# Designing a minibinder for UDP-2,3-diacylglucosamine hydrolase

The target is UDP-2,3-diacylglucosamine hydrolase from Sphaerotilaceae.

Target sequence: MTLAEERHVDAIAASAWTLPAHWQAVEFIADLHLAEDTPASLAALVTHLQHTDADAVLLLGDIFEVWIGDDSLAEPGSFEARAIAALMAALVAAQRTRARPLALAFLVGNRDFLFGPSACMAAGLQALVDPTVLIAPWGERLLVAHGDAWCLDDTAYQAFRTQVRSAAWQDSFLARPLAERRAIARQLREASEARKQSEGVESYGDLDDRAVRTALQQSGARTLVHGHTHRPARHDLGGGLSRWVLSDWHDLPGGHALQRADVLRWSATGLARRPPCGDNLS

Starting binder sequence: GSAASEMQKELVDTLERVVDELAKKVERGDGDDRRLRARAYNFQDILSMVIVLFAGDVSDSDSDDSSEFRRHLRRLRRAYRRVKRLARRLRRRR

Computed backbone of the complex, before any changes:
């Protein structure tokens, strides 16, 4: 590898977040792919926020199947407006029953990368840098990310990611009339559904374990929590290093109940995978 | 502008290249069909996203940007059709 290539690997450096001293538990969720036709997943998220006893819930990307810009919130009755209002209402309801407030944070994934500051404010979400190292009051460090930046062998995806994460492209896309962007969102959803129905196999390559080990070493964390690949598991990376993959969420056909969902909880006793609060998994 | 056009060209060039490389592996019988099929589906998803995200800004016939844009779009649509055929062939071999 050349010096330039070595420096490109180092460009995925984490920022740090020192967690409040009184926090005892943090939870992670990703890859809900919320859309108008996934009402059970939205309801399950709302119920979880209302009932969890964690100090924070961190939403690690692809919460929405598509996000077309924060100005979508100004359309009365839109899915975006209803979903964001439901999240804020859940947060408000949770705060009424808690001695200390529930904190929510969010980083974007490969579907909702246009989710911006106005939407964060409307939903009560703190923006989270991807990746971030969390520094817990119990002395542990944990690296969190969406995960897609480390899918280095997927050169097609990385080229796409580079373009759609650029300010130039995003400014150009967001300058389009909202009606055009909404038609695009419908087309993206339709294409995704057609392929899932015909195949059902995983779409994305896995993370590059060497790059993950480098990121862990640089951040001082021994464990990475991430989404993106839709293959929930714990991977032993050797040398006391590991990564935990978050589950995707999806409804049964028709949107009447959840087919799949879980939450990863972090405390002084480590990481534990749990069902969402009050959930009725089929 | 020209900077935005260059970024689009680089993306289109990359997507064509990876599909071409996959097609060569399939034709030669190089590699595991399940892995090649998974890669084909991944490229199919990415190409569909790129085509949809870009296609909504076409004014039909009247500008050089529109003409160059249509050329890039034709390249992407060709690559998309090619990868769909590859995926279908790999399914039939298993």
């Amino acid at each position: 590898m050349t010096l330039a290539e070595e420096r490109h690997v180092d460009a995925i450096a984490a920022s740090a977040w020192t967690l409040p001293a009184h926090w005892q538990a943090v939870e992670f969720i990703a890859d809900l792919h919320l859309a108008e036709d996934t009402p059970a997943s939205l309801a399950a998220l709302v119920t979880h926020l209302q009932h969890t006893d964690a100090d924070a819930v961190l939403l690690l990307g692809d919460i929405f199947e598509v996000w077309i810009g924060d100005d979508s919130l100004a359309e009365p009755g839109s899915f975006e407006a209803r979903a964001i209002a439901a999240l804020m209402a859940a947060l408000v309801a949770a705060q009424r029953t808690r001695a200390r407030p529930l904190a929510l944070a969010f980083l974007v994934g490969n579907r909702d990368f246009l989710f911006g500051p106005s939407a964060c404010m409307a939903a009560g979400l703190q923006a989270l840098v991807d990746p971030t190292v969390l520094i817990a009051p119990w002395g542990e460090r944990l690296l969190v990310a969406h995960g897609d930046a480390w899918c280095l062998d997927d050169t097609a995806y990385q080229a796409f990611r580079t373009q759609v994460r650029s300010a130039a492209w995003q400014d150009s896309f967001l300058a389009r009339p909202l009606a055009e962007r909404r038609a695009i969102a419908r087309q993206l959803r339709e294409a995704s559904e057609a392929r899932k129905q015909s195949e059902g196999v995983e779409s994305y390559g896995d993370l590059d374990d060497r790059a993950v080990r480098t990121a862990l070493q640089q951040s001082g964390a021994r464990t990475l929590v991430h989404g993106h690949t839709h293959r929930p598991a714990r991977h032993d990376l050797g040398g006391g290093l590991s990564r935990w993959v978050l589950s995707d969420w999806h409804d049964l056909p028709g949107g009447h109940a959840l087919q799949r969902a879980d939450v990863l909880r972090w405390s002084a006793t480590g990481l534990a995978r749990r069902p969402p609060c009050g959930d009725n998994l089929s | 502008g020209s900077a935005a056009s260059e970024m689009q060209k680089e993306l289109v060039d990359t997507l064509e290249r990876v599909v071409d490389e996959l097609a060569k592996k399939v034709e030669r019988g190089d590699g595991d069909d399940r892995r090649l099929r998974a890669r084909a589906y991944n490229f199919q998803d990415i190409l569909s996203m790129v085509i949809v995200l870009f296609a909504g800004d076409v004014s039909d016939s009247d500008s050089d940007d529109s003409s160059e844009f249509r050329r890039h779009l034709r390249r992407l649509r060709r690559a998309y059709r090619r990868v769909k055929r590859l995926a279908r062939r790999l399914r039939r071999r298993r």

Every structure and every effect on binding here is computed by a predictive model, not measured.

## Mutant 1: L11T, N42Y, Q44M, V52S

Do L11T, N42Y, Q44M and V52S together raise, lower or preserve the starting design's binding?

Prediction: They lower it.

In the binder's first helix, T11 hydrogen-bonds to target Q163. In the second, Y42 keeps a hydrogen bond to target D154 and leans on Y204 instead of S203, while M44 only grazes target R195. Small, polar S52 retains target L188 but loses I184 and Q187. Reduced hydrophobic contact may contribute, though no substitution is isolated. The starting design remains the baseline.

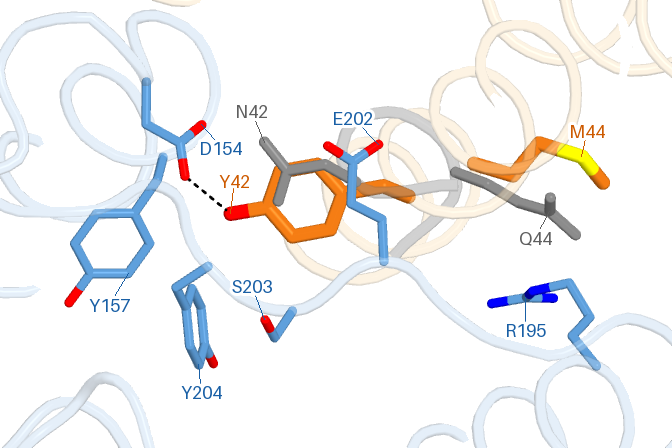
N42Y and Q44M near target D154, R195 and Y204, with old side chains gray, new ones orange and target residues blue. Here and below, any dashes link polar atoms that lie close in one sampled model; a bond that most other predictions lack is treated as absent in the text.

## Mutant 2: F43L

What is the effect of F43L on binding?

Prediction: Positive.

F43, in the second helix, rests against target A156, which the smaller leucine hardly reaches. Binder V18 now meets that alanine, and binder A38 and R39 meet target Y204. Removing the bulky ring may let both helices settle closer. F43L enters the baseline.

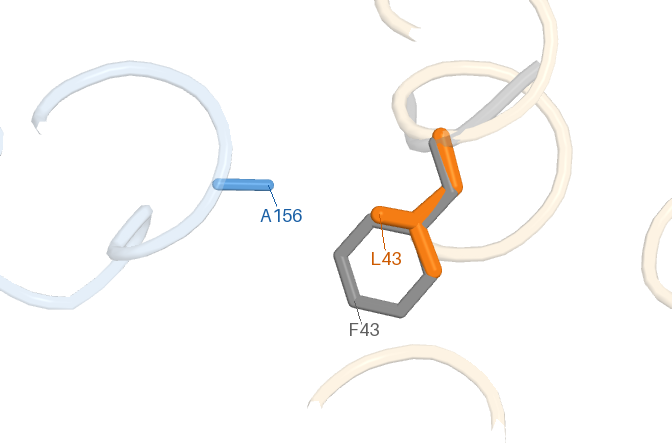
F43L beside target A156.

## Mutant 3: N42R

Would N42R be a gain or a loss for binding?

Prediction: A loss.

Arginine turns the hydrogen bond with acidic target D154 into a salt bridge, keeps target Y204 and reaches Y157. Binder A38 and R39 lose touch with target Y204. These mixed changes do not clearly explain the result, but they show that a new salt bridge guarantees nothing. The baseline stands.

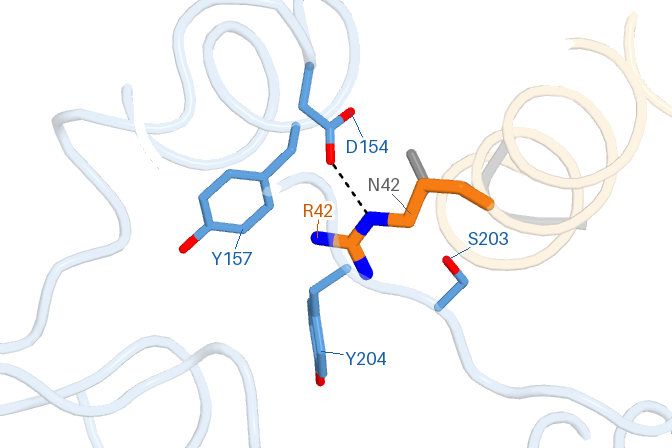
N42R among target D154, Y157, S203 and Y204.

## Mutant 4: M7G

In what direction, if any, would M7G move binding?

Prediction: No direction; it stays about level.

M7, early in the first helix, lies against target Q163 and S166. Glycine has no side chain and only brushes Q163. Gains elsewhere, such as binder A4 meeting target A168, may offset this and other losses, including binder R37's salt bridge to target E202. The baseline keeps M7.

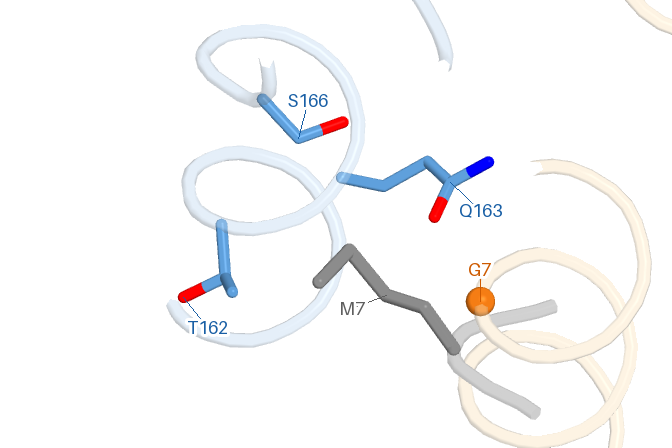
M7G near target T162, Q163 and S166.

## Mutant 5: R39M

Should we worry about what R39M does to binding?

Prediction: No, it seems to leave binding alone.

In the second helix, R39 both touches and hydrogen-bonds to target Y204. Methionine keeps the contact without the bond, suggesting that the bond adds little. The substitution is not carried forward.

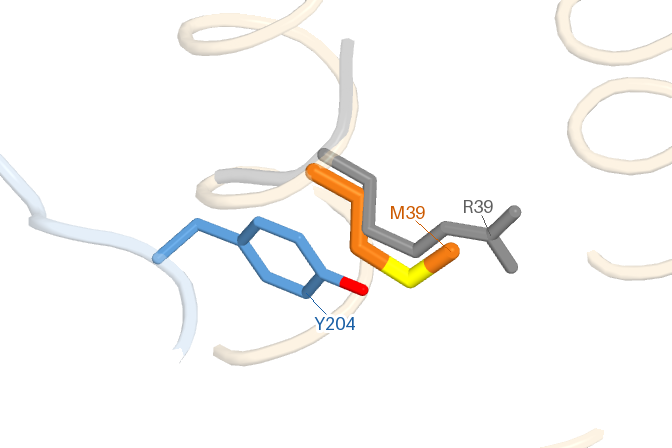
R39M beside target Y204.

## Mutant 6: L11I

Does L11I raise, lower or preserve binding?

Prediction: It lowers it.

Both side chains touch target A159, F160 and Q163. Elsewhere, binder V18 gains target T155, but binder R39 and N42 no longer rest on target Y204, and binder F54 loses target W169. Isoleucine branches nearer the backbone, so it may seat the helix differently despite being similarly hydrophobic. L11 stays.

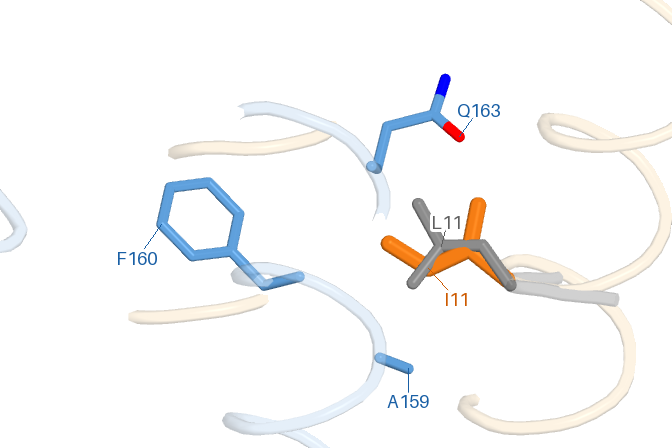
L11I against target A159, F160 and Q163.

## Mutant 7: N42R, I46T, G56P, S59E

How do N42R, I46T, G56P and S59E together affect binding?

Prediction: Positively.

All four lie in the second helix. R42 forms a salt bridge with target D154, hydrogen-bonds to the backbone of target S203 and lies along that loop through G205. T46 keeps target A156 and trades Y157 for F160. P56 meets target I184, whereas glycine only grazed target R176. Position 59 makes no lasting contact before or after.

N42R alone is unfavorable, so context matters. Perhaps the smaller T46 gives arginine room to follow the loop, but no single substitution can take the credit. All four join the baseline.

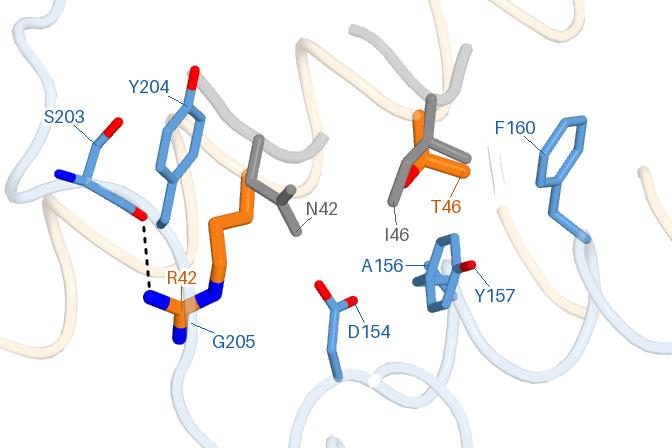
N42R and I46T near target D154, A156, F160 and S203 through G205.

## Mutant 8: L11Q, L15M, R42L, T46S

Would L11Q, L15M, R42L and T46S together be a gain or a loss for binding?

Prediction: A large loss.

The binder can no longer be placed reliably, so its new contacts are unknown. In the baseline, binder L11, L15 and T46 cover target A156, A159 and F160. Glutamine and serine probably suit this nonpolar patch poorly, and L42 cannot form a salt bridge with target D154. The individual effects cannot be separated, and the baseline is unchanged.

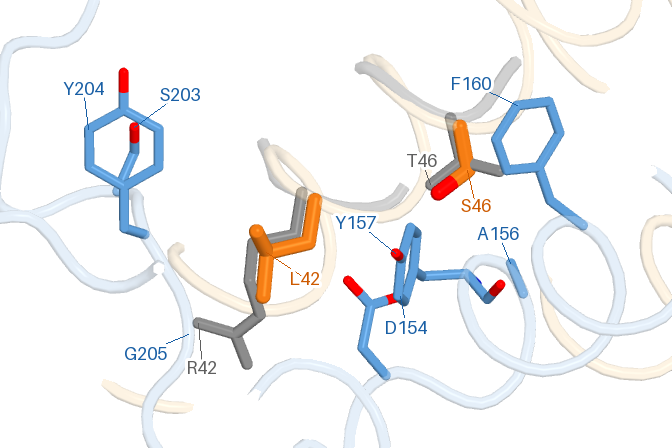
R42L and T46S with target D154, A156, F160 and Y204.

## Mutant 9: Q8F, L11Y, R34F, V50I

Which way, if any, would Q8F, L11Y, R34F and V50I move binding?

Prediction: Sharply downward.

In the first helix, F8 loses glutamine's faint contact with target Q163. Y11 keeps leucine's neighbors and hydrogen-bonds to the backbone of target F160. In the second helix, F34 gives up the salt bridge to target E202, and I50 scarcely reaches target F160, where valine sat.

Binder M7, T14 and V18 also lose interactions, so the larger tyrosine may displace the first helix, although any of the substitutions could contribute. None is kept.

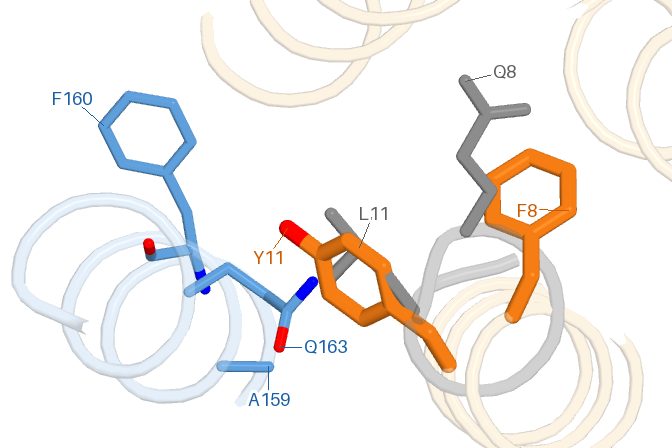
L11Y and Q8F near target A159, F160 and Q163.

## Mutant 10: V52I

Is V52I a cause for concern about binding?

Prediction: No, binding looks much the same.

Either side chain at this second-helix position contacts target Q187 and L188. The site apparently accepts the extra carbon without rewarding it. The baseline keeps V52.

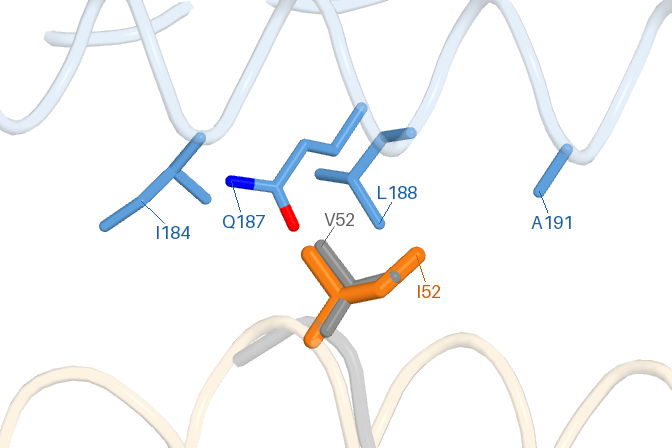
V52I among target I184, Q187, L188 and A191.

## Mutant 11: Y41W

Does Y41W raise, lower or preserve binding?

Prediction: It roughly preserves it.

Y41, in the second helix, sits against target E199 and S203. The larger tryptophan instead reaches target R195, V201, E202 and Y204, and hydrogen-bonds to the backbone of G200. Binder R34 loses its salt bridge to target E202. The broader contact brings no predicted advantage, and Y41 stays.

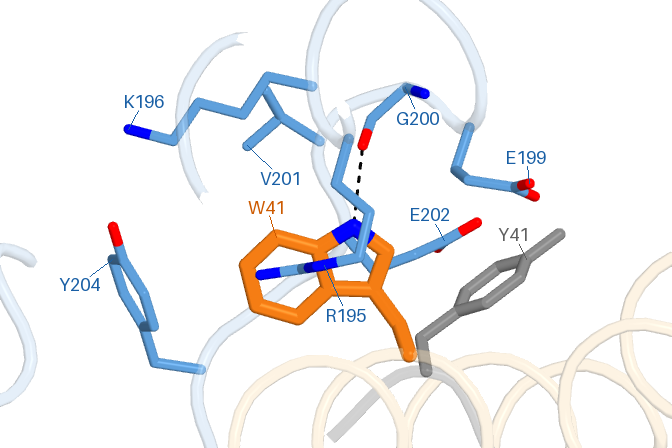
Y41W near target R195, E199, G200, E202 and Y204.

## Mutant 12: A38N, Y41N, S48E, P56Y

What is the combined effect of A38N, Y41N, S48E and P56Y on binding?

Prediction: Neutral.

Along the second helix, N38 loses alanine's glancing contact with target S203. N41 exchanges tyrosine's contacts for a backbone hydrogen bond with target R195. E48 forms a salt bridge with that same arginine, whereas serine only skimmed target A191. Y56 keeps target I184, adds E180 and hydrogen-bonds to Q187. Binder R34 again loses its salt bridge. Gains and losses may cancel, and the baseline stands.

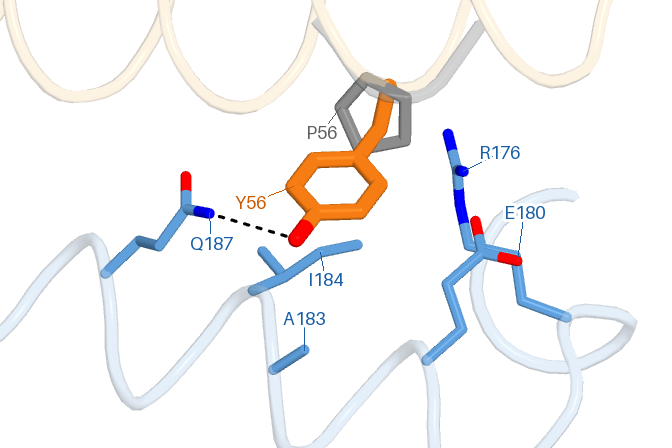
P56Y near target E180, I184 and Q187.

## Mutant 13: R37Y

Would R37Y be a gain or a loss for binding?

Prediction: Neither one.

R37, in the second helix, has no stable target partner in this baseline, and tyrosine only brushes target E199. Binder Y41 gains a hydrogen bond to the backbone of target G200 without evident benefit. Position 37 appears peripheral, and arginine stays.

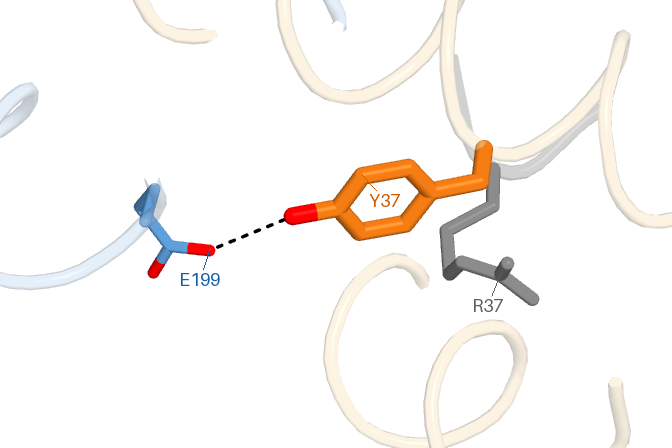
R37Y beside target E199.

## Mutant 14: Y41V

In what direction, if any, would Y41V move binding?

Prediction: None; it holds about steady.

Valine keeps target E199 but loses S203, while binder R37 gains a salt bridge to that glutamate and a hydrogen bond to its backbone. This may compensate, or the ring may simply matter little. The baseline keeps Y41.

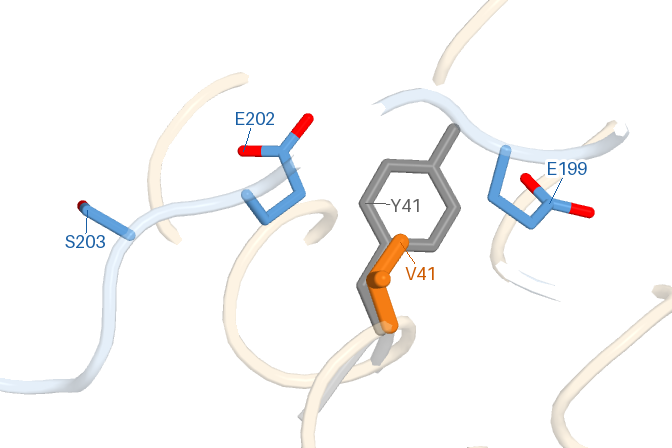
Y41V near target E199, E202 and S203.

## Mutant 15: A3E

Need we worry about the effect of A3E on binding?

Prediction: No, binding appears essentially unchanged.

Near the start of the first helix, neither alanine nor glutamate makes lasting contact with the target, which probably explains the tolerance. Binder Y41 loses target S203 at no apparent cost. A3E is not adopted.

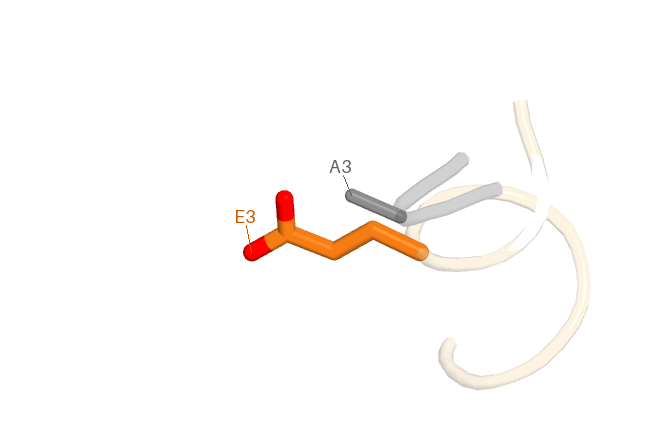
A3E, with no target residue close enough to draw.

## The resulting design

The best design is mutant 7, carrying N42R, F43L, I46T, G56P and S59E. Its interface is confidently modelled, and its predicted binding is far better than the starting design's.

Final binder sequence: GSAASEMQKELVDTLERVVDELAKKVERGDGDDRRLRARAYRLQDTLSMVIVLFAPDVEDSDSDDSSEFRRHLRRLRRAYRRVKRLARRLRRRR

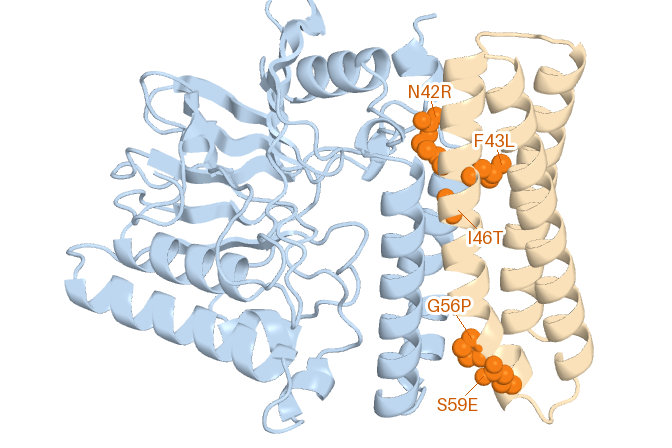
The whole complex, with the target pale blue, the binder pale orange and side chains that differ from the start as orange spheres.

## What this target wants from a binder

The predictions favor closely fitting, mostly nonpolar side chains over target A156, A159 and F160, supplied by binder L11, T14, L15, V18, T46 and V50. Binder M49, V52 and L53 extend this surface to target L188, and binder P56 meets target I184. Single substitutions support leucine over isoleucine at binder position 11 and over phenylalanine at 43.

Around this core, the favored design pairs opposite charges: binder R42 with target D154, binder R34 with target E202, binder D45 with target R195, and binder D57 and D60 with target R176. R42 is favored only as part of the set with T46, P56 and E59, and the other pairs are not tested individually.

Binder positions 3, 7, 37, 39 and 41 tolerate the single substitutions tried, and 52 accepts isoleucine. The predictions argue against replacing L11, since every mutant that does so fares worse. They also caution against disturbing the nonpolar core and a salt bridge together, and against assuming that a bigger side chain or an extra polar bond improves the fit.